# An antibody Fv against an SMI1/KNR4 family protein

The target was an SMI1/KNR4 family protein from Pseudomonadota, possibly a single domain of it. The site combined a largely polar loop, neighboring strands and a helical face bearing hydrophobic side chains.

Target sequence: MRRYHSHLGRDIVLTGGSARDLAPGQFGVLAIDGGAGGWSVVHKGPDGEVVELNNEMHFELPEEALGFVKELIGLMASEDPAA

Starting heavy and light chains: VH: EVQLQQSGPELVKPGASVKMSCKASGYNFTRYYLHWVKQKPGQGLEWIGYIRFKNGTTKYNEKFKGKATLTSDKSSSTAYMELSSLTSEDSAVYYCARMFSDYYWGQGTLVTVSA VL: DIVMTQSPATLSVTPGDRVSLSCRASQSLLNLLHWYRQKSHESPRLLIKYTKTPLSGIPSRFSGSGSGSDFTLSINSVEPEDVGVYYCQNALSPPYTFGSGTKLEIK

Folding the sequences together gives this model.
């Protein structure tokens, strides 16, 4: 089952399926082994390449992984005064 | 407090193997990946790979596949890296690190490969 | 692999100078870029995570900026204790490559 979130203009898809549920540019919170293996965080780039972003922490709950993605999006949305 | 305590320096001969350790304490280590980084004397940093304490899964920089083997022992909160078929190119300091949030690095293990 | 290019290789400055260290990635990093300082005979220390977020205890003279593939670490008034080698790191995808470093020296 897919759930859709929007945070600061960026799309996040929470799904029990795979990265195939993501459109280019979307972030994903993906169940591992139906959620029993935890949750992963990914990004699907403009070319359809999928990159796993959780390189530090094992997320046991989908809410943890969702919180992590929202934190990253917030950091990405922060404007550099020179940009 | 978070600590990553690494094993002491190693002096080894070419062609041998070496296994070093990194003991984690002061945090819930099963929630985090442990990364390994190589630094040759006077040179930059190279990412080797990581291991997840929870289930032992690993990810390697392709450059180090076949050279480095990452393992862990949850009962002792210790991760290990074994380097095989040592050459002078393997002489370096090797760090374990918890990378991301409040990143913590071990003190490094010096490996010297000498005939 | 994502290639991280740092410049200059060496930067010789006088205390009080404002300096900028450059890091360029071979592709967009979505601001998942970290800056480290390594002093002689020490482990690297993370200074700035995610392009612009300083870690706790990092002096306010350090700041990060940039976006996409072009990043800058700034020190607005260099102090003698800032001597060391500064590395940027790709934090987007494995391999989590580092730049070659910028050595900061005091003249």
């Amino acid at each position: 089952m897919r759930r859709y979130h929007s945070h600061l203009g960026r799309d996040i898809v929470l799904t029990g399926g795979s990265a195939r549920d993501l459109a280019p540019g979307q972030f994903g919170v993906l169940a591992i082994d139906g959620g029993a293996g935890g949750w992963s965080v990914v990004h699907k780039g403009p070319d359809g390449e999928v990159v796993e972003l959780n390189n530090e922490m094992h997320f046991e709950l989908p809410e943890e992984a969702l919180g992590f993605v929202k934190e990253l999006i917030g950091l990405m949305a922060s404007e550099d005064p020179a940009a | 407090e978070v600590q990553l305590q690494q094993s002491g320096p190693e002096l080894v001969k070419p062609g041998a193997s070496v296994k070093m350790s990194c003991k984690a304490s002061g945090y819930n280590f099963t929630r985090y990946y442990l990364h390994w980084v190589k630094q040759k004397p006077g040179q930059g940093l190279e990412w080797i790979g990581y291991i997840r304490f929870k289930n032992g899964t690993t990810k390697y920089n392709e450059k180090f596949k076949g050279k480095a083997t990452l393992t862990s022992d949850k009962s002792s909160s210790t991760a290990y890296m074994e380097l095989s078929s040592l050459t002078s190119e393997d002489s370096a300091v090797y760090y374990c690190a918890r990378m991301f949030s409040d990143y913590y690095w071990g003190q490094g293990t010096l490996v010297t490969v000498s005939a | 692999d994502i290639v991280m290019t740092q410049s200059p290789a060496t930067l010789s400055v006088t205390p009080g100078d404002r300096v900028s260290l450059s890091c360029r990635a071979s592709q967009s990093l979505l601001n998942l870029l970290h800056w480290y300082r390594q002093k002689s005979h020490e482990s690297p220390r993370l200074l700035i995570k995610y392009t612009k977020t300083p870690l706790s205890g990092i002096p306010s003279r350090f700041s990060g900026s940039g976006s996409g593939s072009d990043f800058t670490l700034s020190i607005n008034s260099v102090e003698p204790e800032d001597v060391g080698v500064y590395y940027c790191q790709n934090a987007l995808s494995p391999p989590y490559t580092f730049g070659s470093g910028t050595k900061l020296e005091i003249k």

All structures and binding effects here are computed estimates, not measurements. Numbering is sequential along each chain, and residues without a heavy-chain or light-chain label belong to the target. Each step mutated the baseline, meaning the best design up to that point.

## The central loop and its flanks

Heavy-chain Y50I was predicted to be a large regression from the baseline. The tyrosine, in CDR-H2, had only grazed Glu52, yet the variant could not be placed reliably on the target. So slight a contact does not explain the result, though the ring may have supported neighboring binder loops.

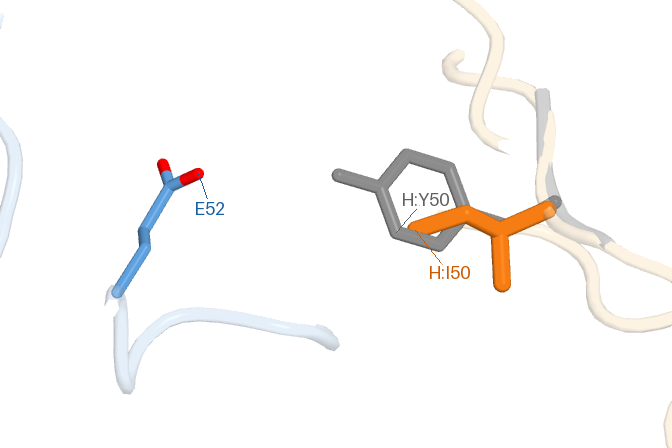
Heavy-chain Y50I near Glu52, overlaid on the earlier design's pose, with the old side chain gray, the new one orange and target residues blue. The close-ups each come from a single predicted structure, whose polar contacts are dashed; a bond that most other predictions lack is treated as absent in the text.

The light-chain L30K variant was modelled as a much weaker binder than the baseline. The CDR-L1 leucine had rested against Met76, and with lysine no dependable complex emerged. A charged side chain probably suited this hydrophobic surface poorly.

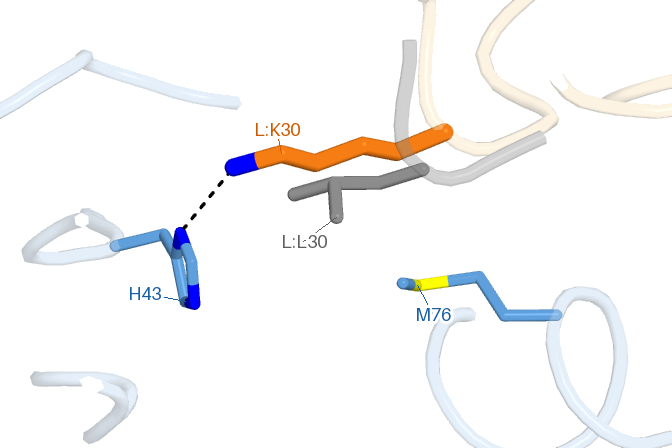
Light-chain L30K beside His43 and Met76.

Heavy-chain Y33E had a strongly unfavorable predicted effect on binding. The CDR-H1 tyrosine had lain along Asn54, Asn55, Glu56 and Met57, hydrogen bonding to Asn54 and pairing backbones with Glu56. The variant's position was uncertain, plausibly because glutamate removed the broad ring and brought negative charge near Glu56.

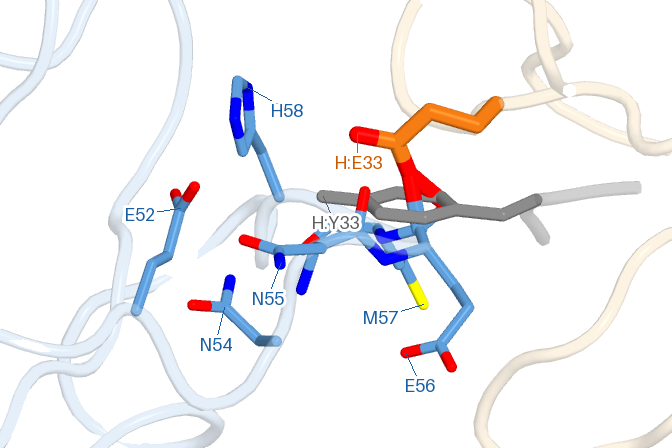
Heavy-chain Y33E with Glu52 and the loop from Asn54 to His58.

## The light chain at the helix and strands

Light-chain N31V was a predicted improvement on the baseline. Asparagine in CDR-L1 had hardly reached Leu75 and Met76, whereas valine packed against both. This better hydrophobic match seemingly outweighed the loss of hydrogen bonds from heavy-chain Tyr33 to Asn54 and from heavy-chain His35 to Asn55. The mutation was carried forward.

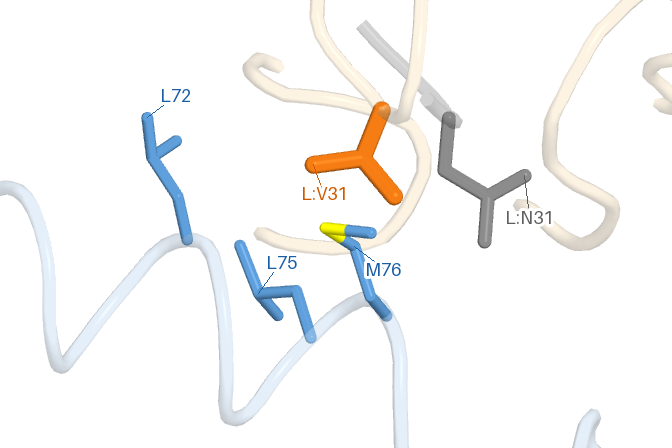
Light-chain N31V facing Leu72, Leu75 and Met76.

The light-chain S93K variant was modelled as a stronger binder than the new baseline. The CDR-L3 serine had merely brushed Val51. Lysine packed against it and formed a salt bridge with Glu49, apparently making use of both its hydrocarbon stem and its charged tip. Heavy-chain His35 also regained its bond to the Asn55 backbone. The baseline now carried light-chain N31V/S93K.

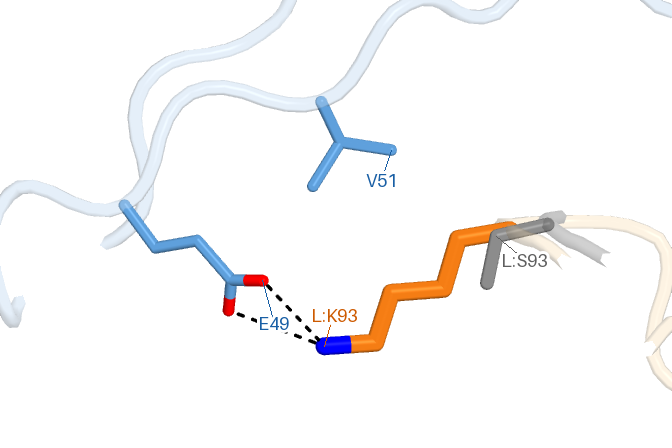
Light-chain S93K with Glu49 and Val51.

## CDR-L3 around Asn55

Light-chain Y96D had an unfavorable predicted effect on binding. Tyrosine had packed against Asn55, and aspartate hydrogen bonded to it instead. Meanwhile, heavy-chain Arg31 and Tyr33 lost their backbone pairings with His58 and Glu56, suggesting that the ring had helped seat the whole target loop.

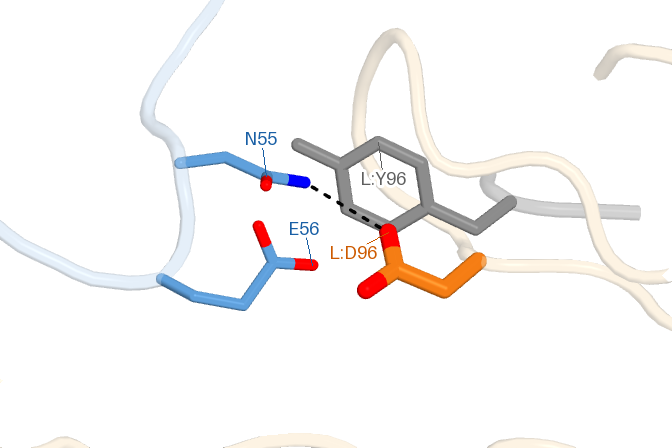
Light-chain Y96D beside Asn55 and Glu56.

Light-chain Y96S was a computed regression from the baseline. Serine also exchanged packing for a hydrogen bond to Asn55, while heavy-chain His35 and light-chain Ala91 lost their bonds to that residue. Since serine is neutral, charge alone was unlikely to explain both results at this position.

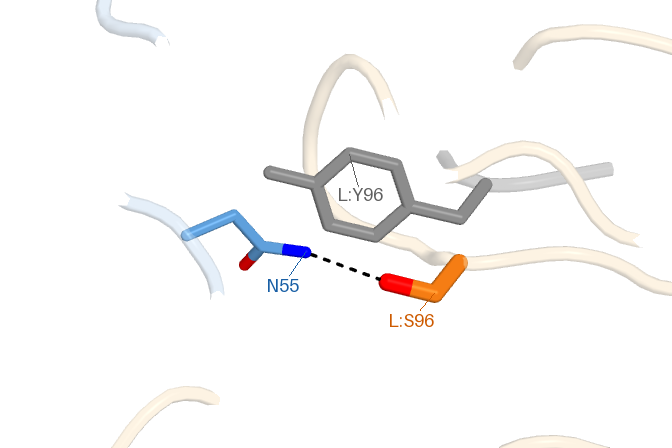
Light-chain Y96S beside Asn55.

The light-chain A91L variant was predicted to bind more weakly than the baseline. Alanine had bonded to Asn55 through its backbone, but leucine held no lasting target contact. Heavy-chain His35 gained contacts with Glu56, while the backbone pairings at Glu56 and His58 disappeared. The extra bulk probably displaced the loop, showing how a side chain can matter even when the backbone makes the bond.

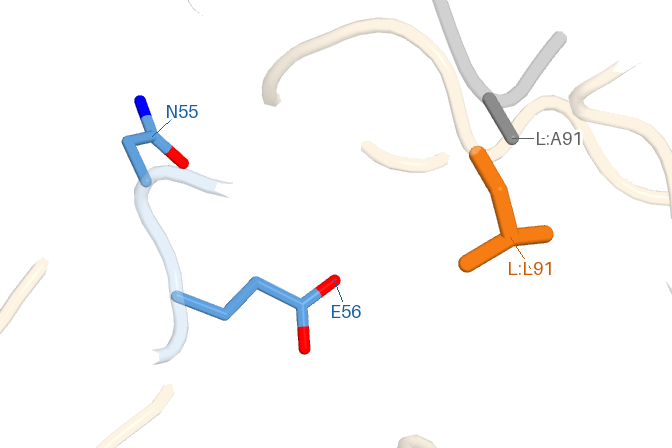
Light-chain A91L near Asn55 and Glu56.

## The heavy chain from Glu56 to Glu60

Heavy-chain Y32F had essentially no predicted effect on binding. In CDR-H1, either ring packed against Glu56 and Met57, so the hydroxyl appeared dispensable. The baseline kept tyrosine.

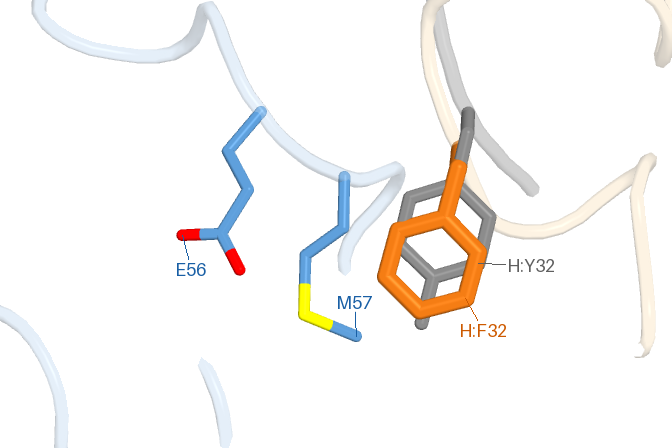
Heavy-chain Y32F against Glu56 and Met57.

Heavy-chain S101R was modelled as a regression from the baseline. The CDR-H3 serine had made a backbone hydrogen bond to Glu56. Arginine formed no salt bridge with that glutamate and only skimmed Met57, while heavy-chain His35 and light-chain Ala91 and Tyr96 lost contacts with Asn55. It was probably too large to exploit the nearby charge.

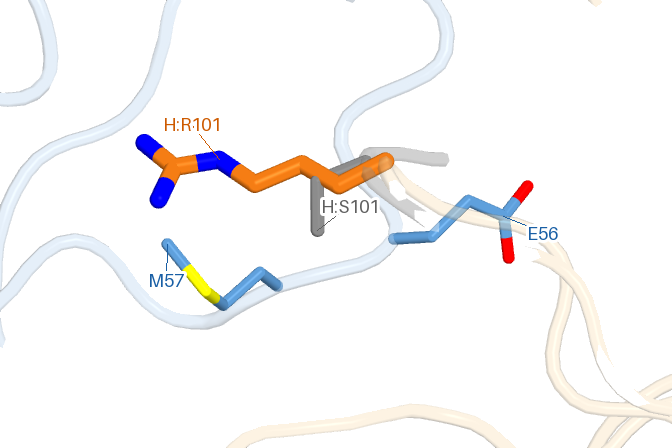
Heavy-chain S101R near Glu56 and Met57.

The heavy-chain K54R variant was predicted to bind about as well as the baseline. Both basic side chains hydrogen bonded to His58 from CDR-H2, and the packing that arginine added there brought no evident benefit. Lysine was retained.

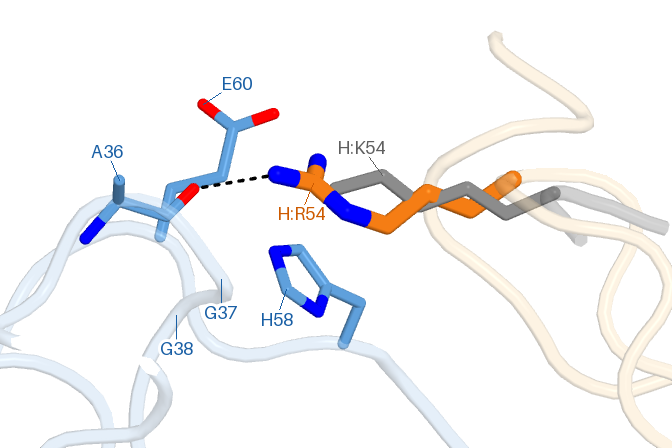
Heavy-chain K54R with His58, Glu60 and the stretch from Ala36 to Gly38.

## Side chains around Met76 and the loop

Light-chain L30G had a strongly unfavorable computed effect on binding. In this baseline, leucine packed against Phe27, His43 and Met76, and without it the Fv found no well-defined position. Together with the lysine result, this suggested a need for hydrophobic bulk, which a lack of charge alone did not satisfy.

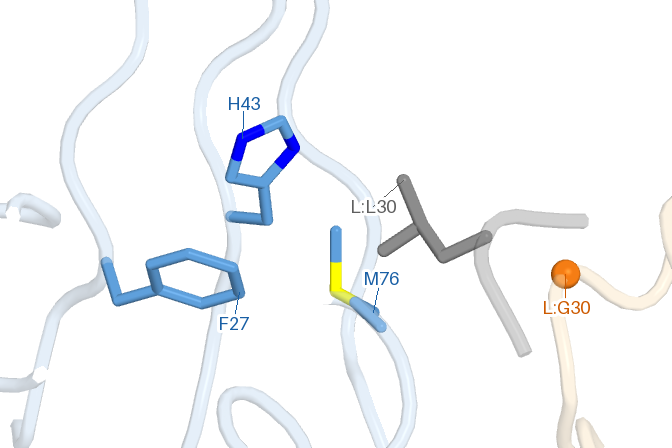
Light-chain L30G with Phe27, His43 and Met76.

Light-chain Y96R was a predicted regression from the baseline. Arginine traded the packing on Asn55 for a salt bridge with Glu56, and heavy-chain Arg31 lost its hydrogen bonds to His58 and its salt bridge with Glu64. Acidic, neutral and basic replacements had each gained a polar bond but lost the ring's packing, which was likely the more valuable contact.

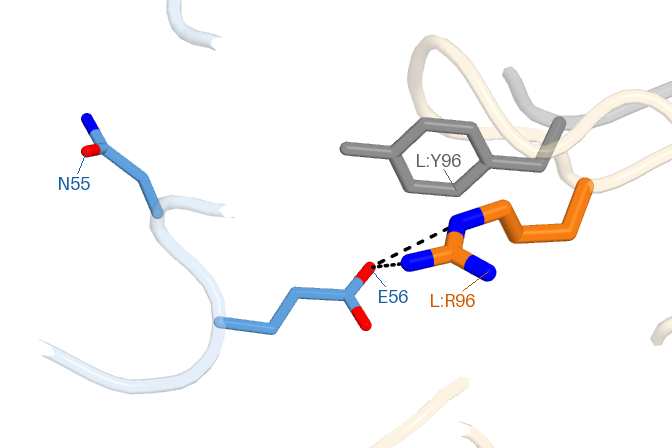
Light-chain Y96R beside Asn55 and Glu56.

The heavy-chain F100Y variant was modelled as a weaker binder than the baseline. Tyrosine preserved the CDR-H3 phenylalanine's packing on Glu56 and Met57 and also reached Phe59 and Phe68, but light-chain Ala91 lost its bond to Asn55. Burying a hydroxyl among nonpolar residues may have cost more than the added contact returned.

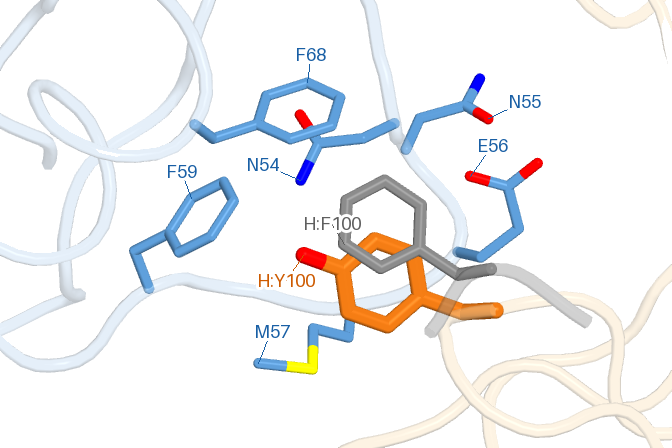
Heavy-chain F100Y with Asn54 to Met57, Phe59 and Phe68.

## CDR-L1 and CDR-L3 outside the central loop

Light-chain V31L had a strongly unfavorable predicted effect on binding. Leucine still touched Leu75 and Met76 and extended to Glu79, but heavy-chain Arg31 and His35 lost hydrogen bonds to His58 and Asn55. The longer side chain may have shifted the Fv, so this position seemed to require compactness as well as hydrophobicity.

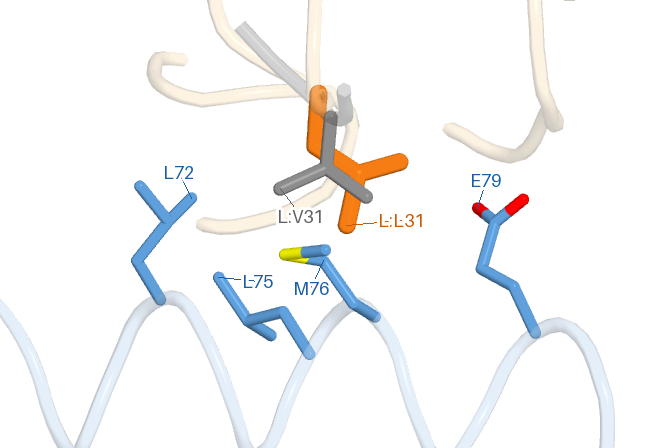
Light-chain V31L facing Leu72, Leu75, Met76 and Glu79.

Light-chain L92Y was a computed improvement on the baseline. The CDR-L3 leucine had made only glancing contact with Val51, Glu52 and Leu53. Tyrosine packed against His43, Val51 and Leu53 and hydrogen bonded to His43, while heavy-chain His35 gained packing on Asn55. The ring probably filled an underused surface that also offered a partner for its hydroxyl. The mutation was kept.

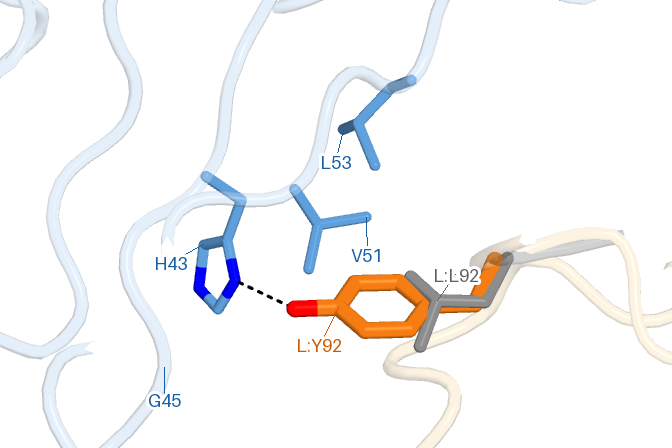
Light-chain L92Y with His43, Gly45, Val51 and Leu53.

## The whole interface

The best design carried light-chain N31V/L92Y/S93K and an unchanged heavy chain. It was predicted to bind far better than the starting Fv, with a confidently modelled interface.

Final sequences: VH: EVQLQQSGPELVKPGASVKMSCKASGYNFTRYYLHWVKQKPGQGLEWIGYIRFKNGTTKYNEKFKGKATLTSDKSSSTAYMELSSLTSEDSAVYYCARMFSDYYWGQGTLVTVSA VL: DIVMTQSPATLSVTPGDRVSLSCRASQSLLVLLHWYRQKSHESPRLLIKYTKTPLSGIPSRFSGSGSGSDFTLSINSVEPEDVGVYYCQNAYKPPYTFGSGTKLEIK

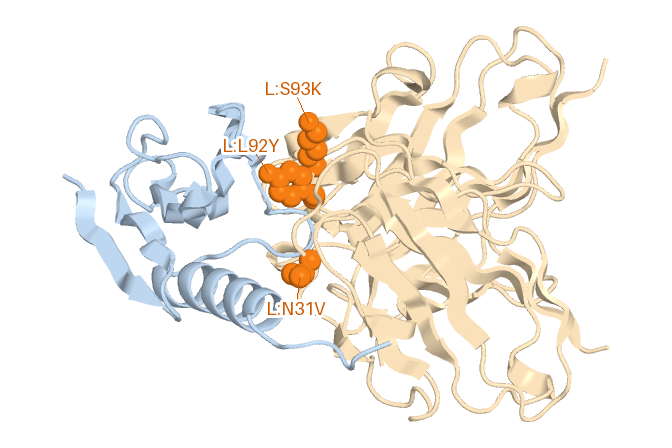
The final complex, with the target pale blue, the binder pale orange and the mutated side chains as orange spheres.

## What the target wanted from a binder

Along the loop from Asn54 to His58, the predictions favored preserving a close fit. That meant tyrosines at heavy-chain 33 and light-chain 96, phenylalanine at heavy-chain 100, and small residues at light-chain 91 and heavy-chain 101. Heavy-chain Tyr50 was also worth keeping despite its slight contact. Heavy-chain 32 accepted tyrosine or phenylalanine, and heavy-chain 54 lysine or arginine. Heavy-chain Arg31 and His35 supplied hydrogen bonds to the loop, although neither was mutated.

Around Leu75 and Met76, the predictions favored hydrophobic side chains of the appropriate size: leucine at light-chain 30 and the more compact valine at light-chain 31. On the strands, they favored tyrosine at light-chain 92 to engage His43 and Val51, and lysine at light-chain 93 to reach Glu49.

The predicted gains all came where a weak contact became a snug, chemically matched one. The predictions argued against trading aromatic packing for a lone polar bond, placing charge on the hydrophobic patch, or adding bulk that disturbed the hydrogen bonds around Asn55 and His58.